The binder covers a patch of an SMI1/KNR4 family protein made mostly of loops, with a few strand residues alongside. This surface mixes acidic side chains, exposed rings and small residues that leave their backbone open to hydrogen bonding.

Target sequence: MSKINELWNKEKLPTKDGIYFANGESFSFLAEFYPYVFIKKGESFNLVDFLNKNPDCITTIDIFQKIKIQMGGTCLLGEGSHGSEGFIAYISSDEKLNWVIYFEESNPFINAIELPDKFLEVESSANYRIILDLKNPINIVSIKGIEM

Starting antibody Fv: VH: EVQLQESGPSLVKPSQTLSLTCSVTGDSVKHGQWSWIRKFPGNKLEYMGYILRSGRKFYHPSLKSRISITRDTSKNQYYLQLNSVTTEDTATYYCARLLNGYWGQGTSVTVSS VL: DIVLTQSPATLSVTPGDSVSLSCRASQSVGYNLHWYQQKSHESPRLLIKYVSRSLSGIPSRFSGSGSGTDFTLSINSVETEDFGMYFCQQFSPGSVTFGGGTKLEIK

The predicted pose of the binder on its target:
Amino acid sequence: MSKINELWNKEKLPTKDGIYFANGESFSFLAEFYPYVFIKKGESFNLVDFLNKNPDCITTIDIFQKIKIQMGGTCLLGEGSHGSEGFIAYISSDEKLNWVIYFEESNPFINAIELPDKFLEVESSANYRIILDLKNPINIVSIKGIEM
Amino acid sequence: EVQLQESGPSLVKPSQTLSLTCSVTGDSVKHGQWSWIRKFPGNKLEYMGYILRSGRKFYHPSLKSRISITRDTSKNQYYLQLNSVTTEDTATYYCARLLNGYWGQGTSVTVSS
Amino acid sequence: DIVLTQSPATLSVTPGDSVSLSCRASQSVGYNLHWYQQKSHESPRLLIKYVSRSLSGIPSRFSGSGSGTDFTLSINSVETEDFGMYFCQQFSPGSVTFGGGTKLEIK
Repeated sequence: MSKINELWNKEKLPTKDGIYFANGESFSFLAEFYPYVFIKKGESFNLVDFLNKNPDCITTIDIFQKIKIQMGGTCLLGEGSHGSEGFIAYISSDEKLNWVIYFEESNPFINAIELPDKFLEVESSANYRIILDLKNPINIVSIKGIEM
Repeated sequence: EVQLQESGPSLVKPSQTLSLTCSVTGDSVKHGQWSWIRKFPGNKLEYMGYILRSGRKFYHPSLKSRISITRDTSKNQYYLQLNSVTTEDTATYYCARLLNGYWGQGTSVTVSS
Repeated sequence: DIVLTQSPATLSVTPGDSVSLSCRASQSVGYNLHWYQQKSHESPRLLIKYVSRSLSGIPSRFSGSGSGTDFTLSINSVETEDFGMYFCQQFSPGSVTFGGGTKLEIK
């Protein structure tokens, strides 16, 4: 069982911006949420090594929404216990974690809308949306904000 | 259960530095976003600033030139320093983990000669 | 700087009345709007986070609604322990502000 699955089964996530796959692969995100929302794929990293150096970099999650995906699986959205955090998780049709995205400062993700071709539009409580390709979630496709 | 407790002087003279300590139990100050808020006479709340897990800080612009928020993870405490105080800094000061709704009891500080 | 304007400043009611407290933001804060209650000699108590999500232990008579710039805290059938100050608060990235408060008092 990969480290991310062990954490997920305890309703916990590591507090490093990134995407964590059930197979044990982890990629960082380079993200800013003020004054503009900006998310880029960073480098791969070893989650076990990260946690060995940072054993207290763990958050407990709170699930705000569960959304059934018509093409299979379930999307879970919410926050962490440290505030300002947000996560997006995808559970396959066999009820196993496929991947989870975490951001320390995204604010909670509160809703999502399924789009054609396995895309997902996810809304943050901070009044912006991100578009995910469920076939390749490591690449955030676009970011949409409401003009201030 | 996370608990916060403010401590420090109740009386500070004008032009001095106000120094307050927040002692935390039930969680580590390495996690989350740890804030200072003050309540003026007349029930007006002012957010002063915070410190994040990374050590990144935010200070309210009106206070930026004279505020400092720091932490000591070995003591599980974080601190407020407010330089060059005037009588307008008289308030009840709270430490808080604001996004979770955890607040200390507050400590009353009077700035007077 | 995001200004939160609460109205009315004072609301006088009889126990059993239902009331609505208004909070208006000077610019959109999305859903990042929270409600606190503060009674005399107590610390603020978080009632509602992210517009409408009640914390554990908060009576069901409290509810929140709104989005963007206009938000409402509703109290269905006010009880005697509900009298006190109510503050809205926003926590957008790089900005945290409180409203001026609404005093809920017995008529």

All the structures and binding outcomes here come from computation, and none has been measured. Numbering is sequential along each chain and follows no antibody scheme. Binder residues are marked HC (heavy chain) or LC (light chain), and unmarked residues belong to the target. Each mutant is built on and compared with the best design so far, called the template.

Swapping G to A at LC position 30 is predicted to be tolerated, with no real change, so the template stays. This CDR-L1 glycine only grazes S125 and N127, while alanine rests its methyl group against N127. Elsewhere, HC R53 loses its hydrogen bond to the T15 backbone.

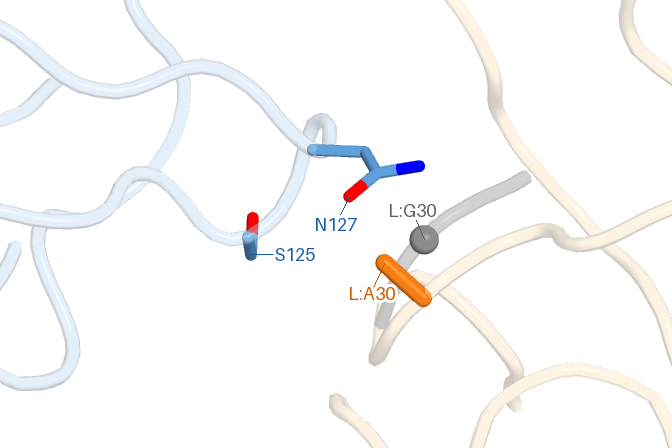
G to A at LC position 30 beside S125 and N127, with the old side chain in gray, the new one in orange and target residues in blue. Dashes in these pictures mark polar contacts in a single prediction; the discussion ignores those that don't recur across predictions.

Combining L to F at HC position 99 with Y to F at LC position 31 is predicted to be advantageous, and this mutant becomes the template. In CDR-H3, leucine hardly reaches G83, whereas phenylalanine lies across G83, S84 and N107. A flat ring plausibly suits such small residues. In CDR-L1, the ring stays against I110 but gives up its packing and backbone hydrogen bond with S125. HC R53 also loses its bond to the T15 backbone. The HC swap looks the likelier contributor, but neither is tested alone.

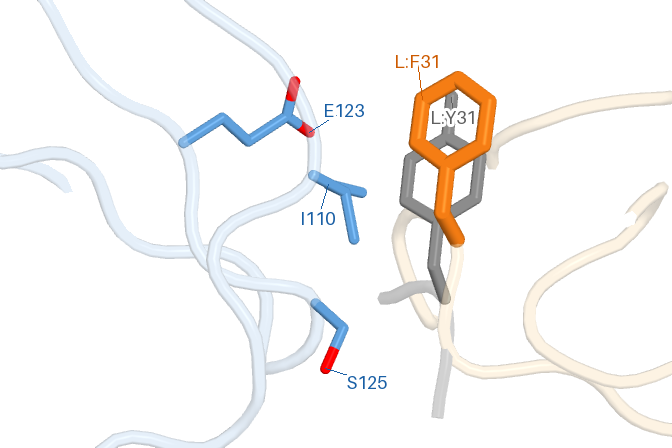
Y to F at LC position 31, with target I110, E123 and S125.

A mutant with P to T at LC position 93 and G to T at LC position 94 is predicted to be damaging and is dropped. The CDR-L3 proline sits against Y34 and A126, while its replacement only skims F33, Y34, E105 and N107. The neighboring threonine does pick up Y34. Losing proline's packing may be the cost, though replacing a rigid residue and a flexible one together could also alter the loop's shape.

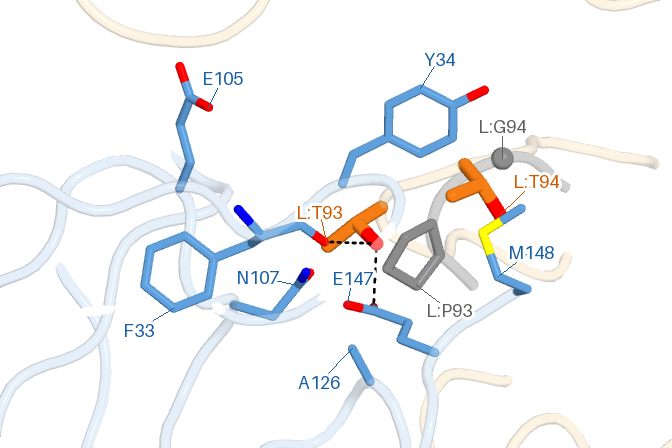
P to T at LC position 93 and G to T at LC position 94, near target F33, Y34, E105, N107 and A126.

With F to I at HC position 58 and S to I at LC position 92, the prediction is advantageous, and both swaps join the template. In CDR-H2, isoleucine settles against Y34, which phenylalanine only brushes. In CDR-L3, a serine with no lasting contact gives way to a side chain that meets A126 and N127. HC Q33 now packs against S84, while HC R56 and LC N32 hydrogen bond to the backbones of Y34 and S125, respectively. Both isoleucines seem to fill spare room, but their contributions cannot be separated.

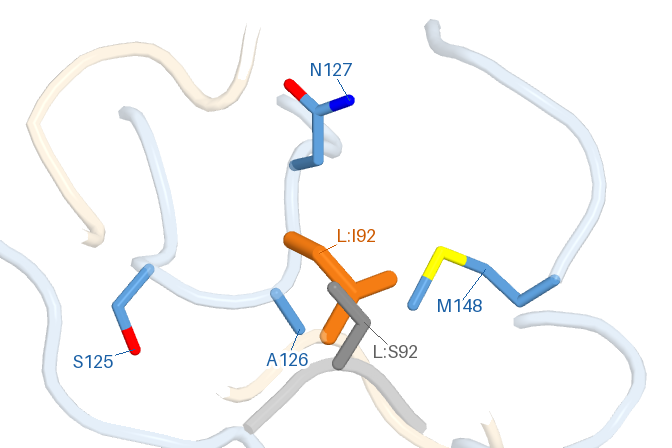
S to I at LC position 92, with target S125, A126, N127 and M148.

Pairing D to K at HC position 27 with R to K at LC position 53 is predicted to be severely damaging, and neither is kept. The CDR-H1 aspartate hydrogen bonds to H82, which lysine scarcely reaches. In CDR-L2, lysine still leans on F64 but lacks arginine's bond to its backbone, so preserving charge does not preserve every interaction. The salt bridge from HC R53 to E104 and the packing of HC I58 against Y34 also disappear.

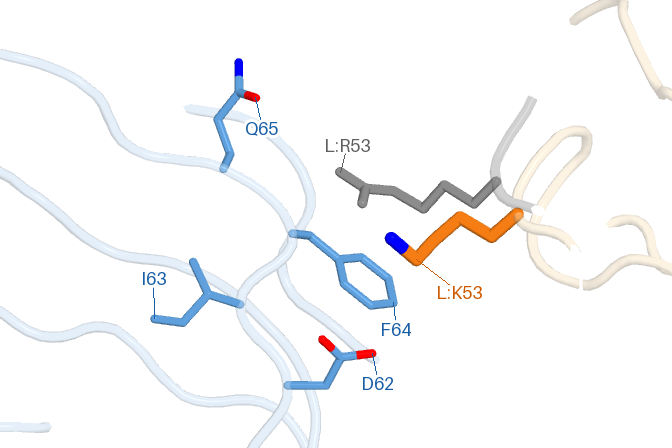
R to K at LC position 53, beside target D62, I63, F64 and Q65.

Q to N at HC position 33 plus G to F at LC position 94 is predicted to be very damaging, leaving the template unchanged. The shorter CDR-H1 amide largely withdraws from S84. The new CDR-L3 ring presses on Y34 and E105, far more contact than glycine offers, but LC P93 loses A126, HC F99 loses N107, and LC N32 loses its bond to S125. The added bulk may be displacing well-seated residues.

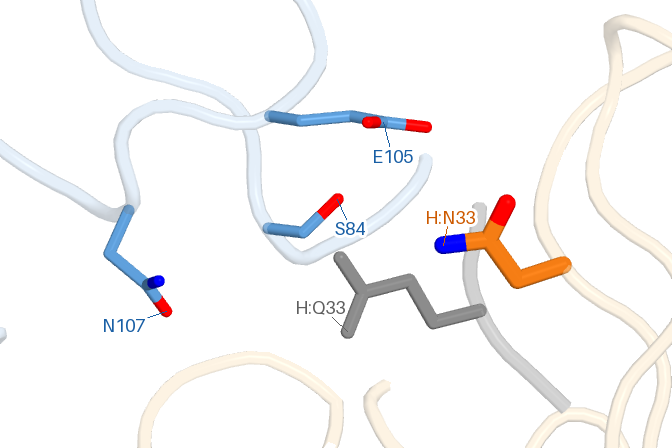
Q to N at HC position 33, with target S84, E105 and N107.

Changing R to H at HC position 97 and F to L at HC position 99 is predicted to be damaging, so both are discarded. In CDR-H3, arginine bonds to the S81 backbone and lies against H82, while histidine manages only a faint touch on H82. Leucine keeps G83 and S84 but misses N107. Shorter reach at both sites is a reasonable explanation, and new hydrogen bonds elsewhere, such as LC S28 to N127, apparently do not compensate.

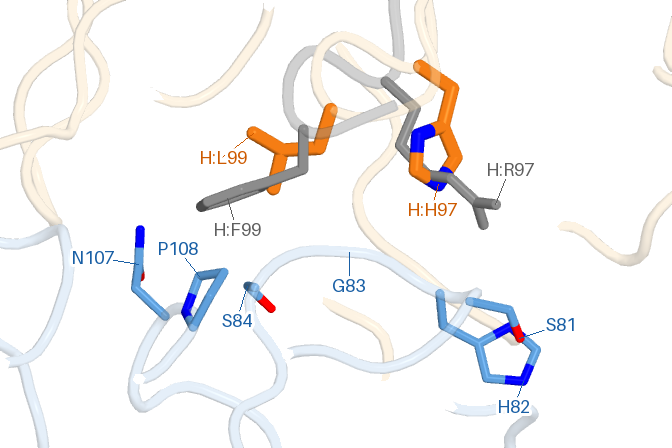
R to H at HC position 97 and F to L at HC position 99, near target S81, H82, G83, S84 and N107.

For H to D at HC position 31 with F to M at LC position 91, the predicted effect is severely damaging, and the template stands. Direct contacts explain little: either CDR-H1 residue packs against H82, and either CDR-L3 residue just brushes N107. The new aspartate might be repelled by nearby D56. Farther away, HC R56 trades its bond to Y34 for a salt bridge with E105, and HC I58 comes off Y34.

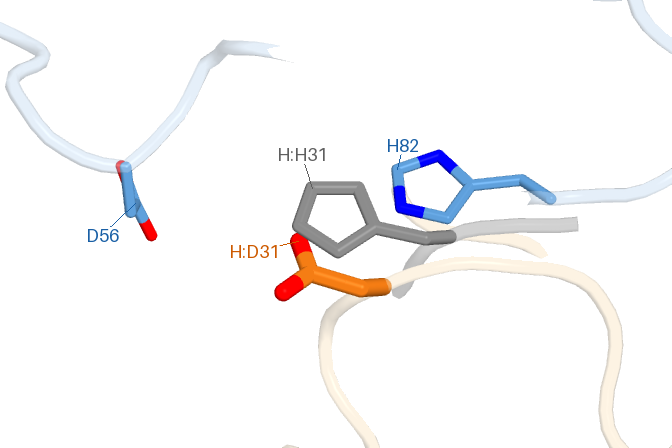
H to D at HC position 31, beside target D56 and H82.

On its own, F to V at LC position 31 is predicted to be highly damaging and is not retained. Phenylalanine rests on I110, whereas valine hardly reaches I110 or S125. LC I92 also loses A126, and HC F99 loses N107, although some polar contacts form elsewhere. This isolated swap suggests that hydrophobicity is not enough here and that the side chain needs the reach of a ring.

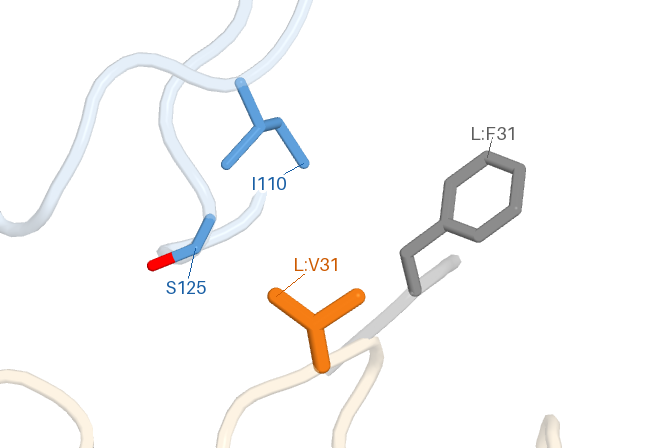
F to V at LC position 31, with target I110 and S125.

R to P at HC position 97, together with I to L at LC position 92, is predicted to be very damaging and is set aside. Proline loses arginine's contacts with S81 and H82, and it may also strain the base of CDR-H3. Leucine holds A126 but lets go of N127. The salt bridge between HC K30 and D56 breaks too. Proline is the more drastic change, though the pair does not establish it as the cause.

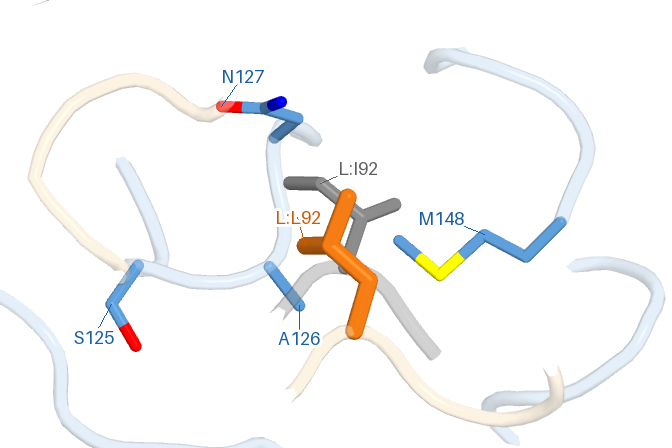
I to L at LC position 92, near target S125, A126, N127 and M148.

The single swap G to F at HC position 32 is predicted to be damaging, so glycine stays. Glycine is only marginally in contact with H82, and the ring packs against it. However, HC H31 loses its own packing with H82, and HC Q33 no longer rests on S84. The ring seems to win its place by crowding its CDR-H1 neighbors.

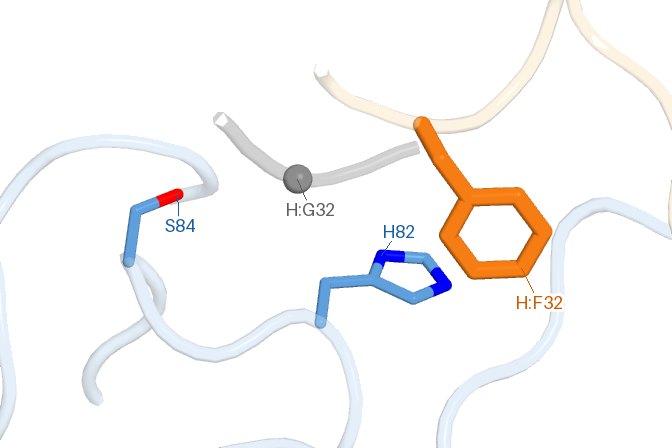
G to F at HC position 32, with target H82 and S84.

A mutant carrying G to A at HC position 32 and Y to H at LC position 50 is predicted to be severely damaging and goes no further. Alanine loses even glycine's light touch on H82. The CDR-L2 tyrosine spans F64, P108 and S125, while histidine keeps P108 and hydrogen bonds to S125 but leaves F64. A smaller, more polar ring probably covers this patch less well. The links from HC K30 to D56 and from HC I58 to Y34 also vanish, and either swap could contribute.

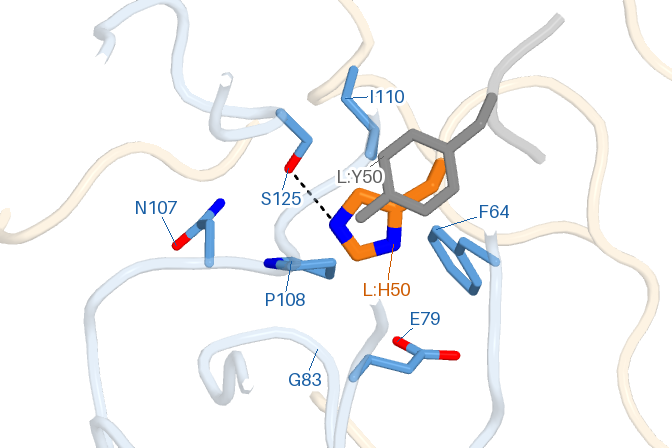
Y to H at LC position 50, among target residues including F64, E79, P108 and S125.

Made alone, Y to D at LC position 50 is predicted to be highly damaging, and the template keeps tyrosine. The packing against F64, P108 and S125 is gone, and a negative charge now sits close to E79. LC R53 forms a salt bridge with E79 but loses its bond to the F64 backbone. As with histidine, lost coverage is a likely cause, here compounded by repulsion.

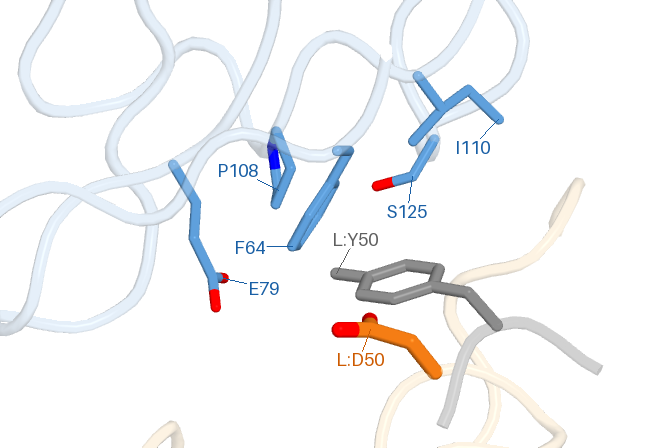
Y to D at LC position 50, with target F64, E79, P108, I110 and S125.

S to V at HC position 54 is predicted to be tolerated, making essentially no difference, and is not carried forward. Either side chain only skims E105, and other contacts hold. This CDR-H2 site appears too peripheral for the choice between a small polar and a small nonpolar group to matter.

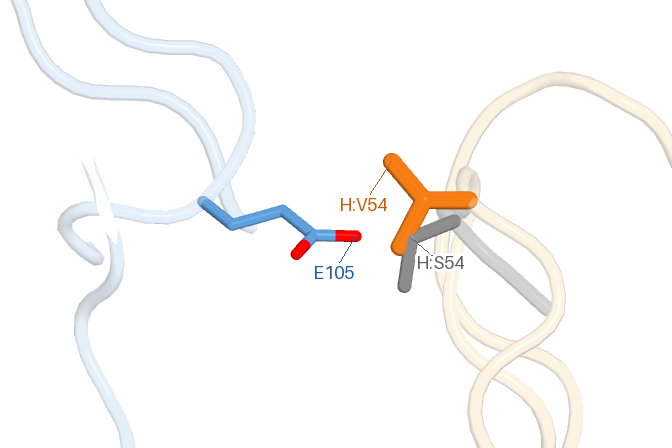
S to V at HC position 54, beside target E105.

Putting L to Y at HC position 52 together with N to D at HC position 100 is predicted to be very damaging, and both are dropped. Tyrosine lies against E105, which the CDR-H2 leucine only grazes in this template. In CDR-H3, aspartate loses asparagine's hydrogen bond to the S81 backbone, and HC R97 comes away from H82. Asparagine can donate a hydrogen bond to a backbone carbonyl while a charged aspartate cannot, which may account for part of the loss.

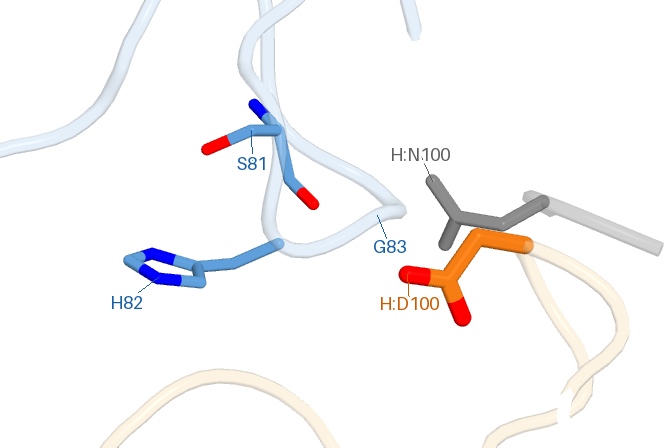
N to D at HC position 100, with target S81, H82 and G83.

When G to R at HC position 32 accompanies R to L at HC position 97, the result is predicted to be severely damaging, and the template is unchanged. The new arginine packs against H82 where glycine hardly does, but leucine barely reaches H82 and has no bond to S81. The whole binder shifts on the target, with HC H31 and HC Q33 losing their packing. An arginine supplied from CDR-H1 apparently cannot stand in for the one in CDR-H3.

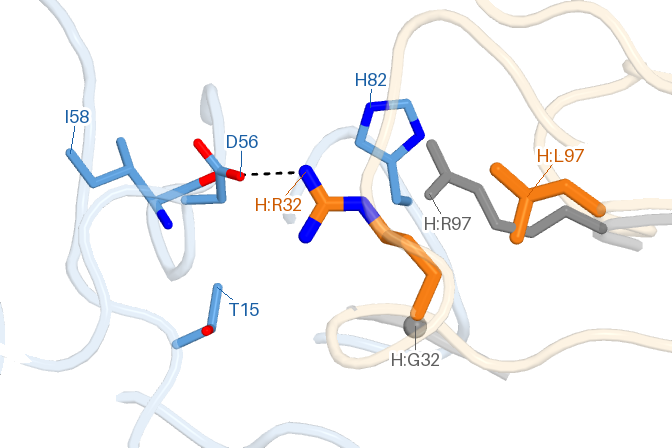
G to R at HC position 32 and R to L at HC position 97, with the old binder overlaid on the new pose near target T15, D56, I58 and H82.

Swapping N to E at LC position 32 is predicted to be advantageous, and the mutant becomes the template. The CDR-L1 asparagine offers just a hydrogen bond to the S125 backbone. Glutamate hydrogen bonds to N107 and S125, pairs its backbone with that of S125, and packs against S125 and A126. Nearby, LC S28 bonds to N127 and LC F31 reaches E123, while HC Q33 gains a bond to S84. The longer side chain probably helps by bridging two target loops, where its partners are uncharged.

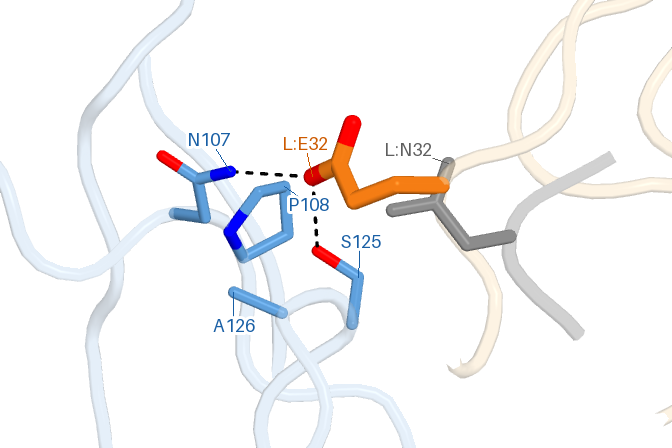
N to E at LC position 32, with target N107, P108, S125 and A126.

That mutant is the best design overall, predicted to be far better than the start and to have a confidently modelled interface. It carries F to I at HC position 58, L to F at HC position 99, Y to F at LC position 31, N to E at LC position 32 and S to I at LC position 92.

Final sequence: VH: EVQLQESGPSLVKPSQTLSLTCSVTGDSVKHGQWSWIRKFPGNKLEYMGYILRSGRKIYHPSLKSRISITRDTSKNQYYLQLNSVTTEDTATYYCARLFNGYWGQGTSVTVSS VL: DIVLTQSPATLSVTPGDSVSLSCRASQSVGFELHWYQQKSHESPRLLIKYVSRSLSGIPSRFSGSGSGTDFTLSINSVETEDFGMYFCQQFIPGSVTFGGGTKLEIK

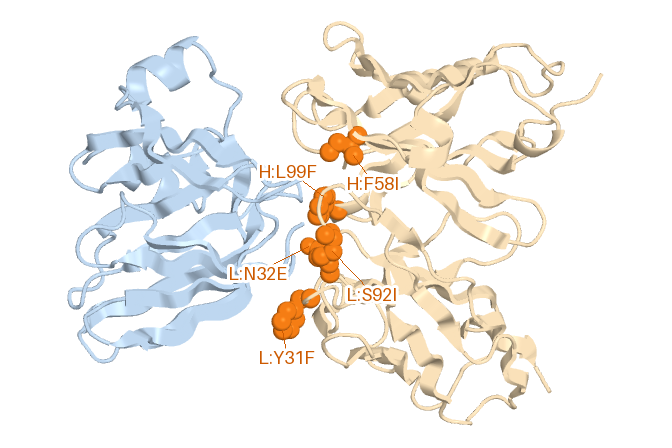
The whole final complex, with the target in pale blue, the binder in pale orange and side chains that differ from the start as orange spheres.

For this target, the predictions favor a binder that grips the loop from S81 to S84 with both hydrogen bonds and packing. That means donors at HC R97 and HC N100, the reach of HC Q33 and a flat ring at HC F99, with HC H31 against H82. They also favor large rings at LC Y50 and LC F31, over F64, P108 and I110, and a long hydrogen bond acceptor at LC E32 between N107 and S125. Nonpolar packing by HC I58, LC I92 and LC P93 covers Y34 and A126, while HC K30, HC R53 and LC K49 pair with the acidic D56, E104 and E79. The preferences at LC positions 31, 32 and 50 are the best supported, since single swaps test them, and the others rest on paired swaps or modelled contacts.

The predictions argue against shrinking those rings, replacing HC G32 with something bulky, giving up the bonds to the S81 backbone, or placing an acid beside E79 and perhaps D56. They favor added contact where it fills free space and leaves neighboring side chains seated.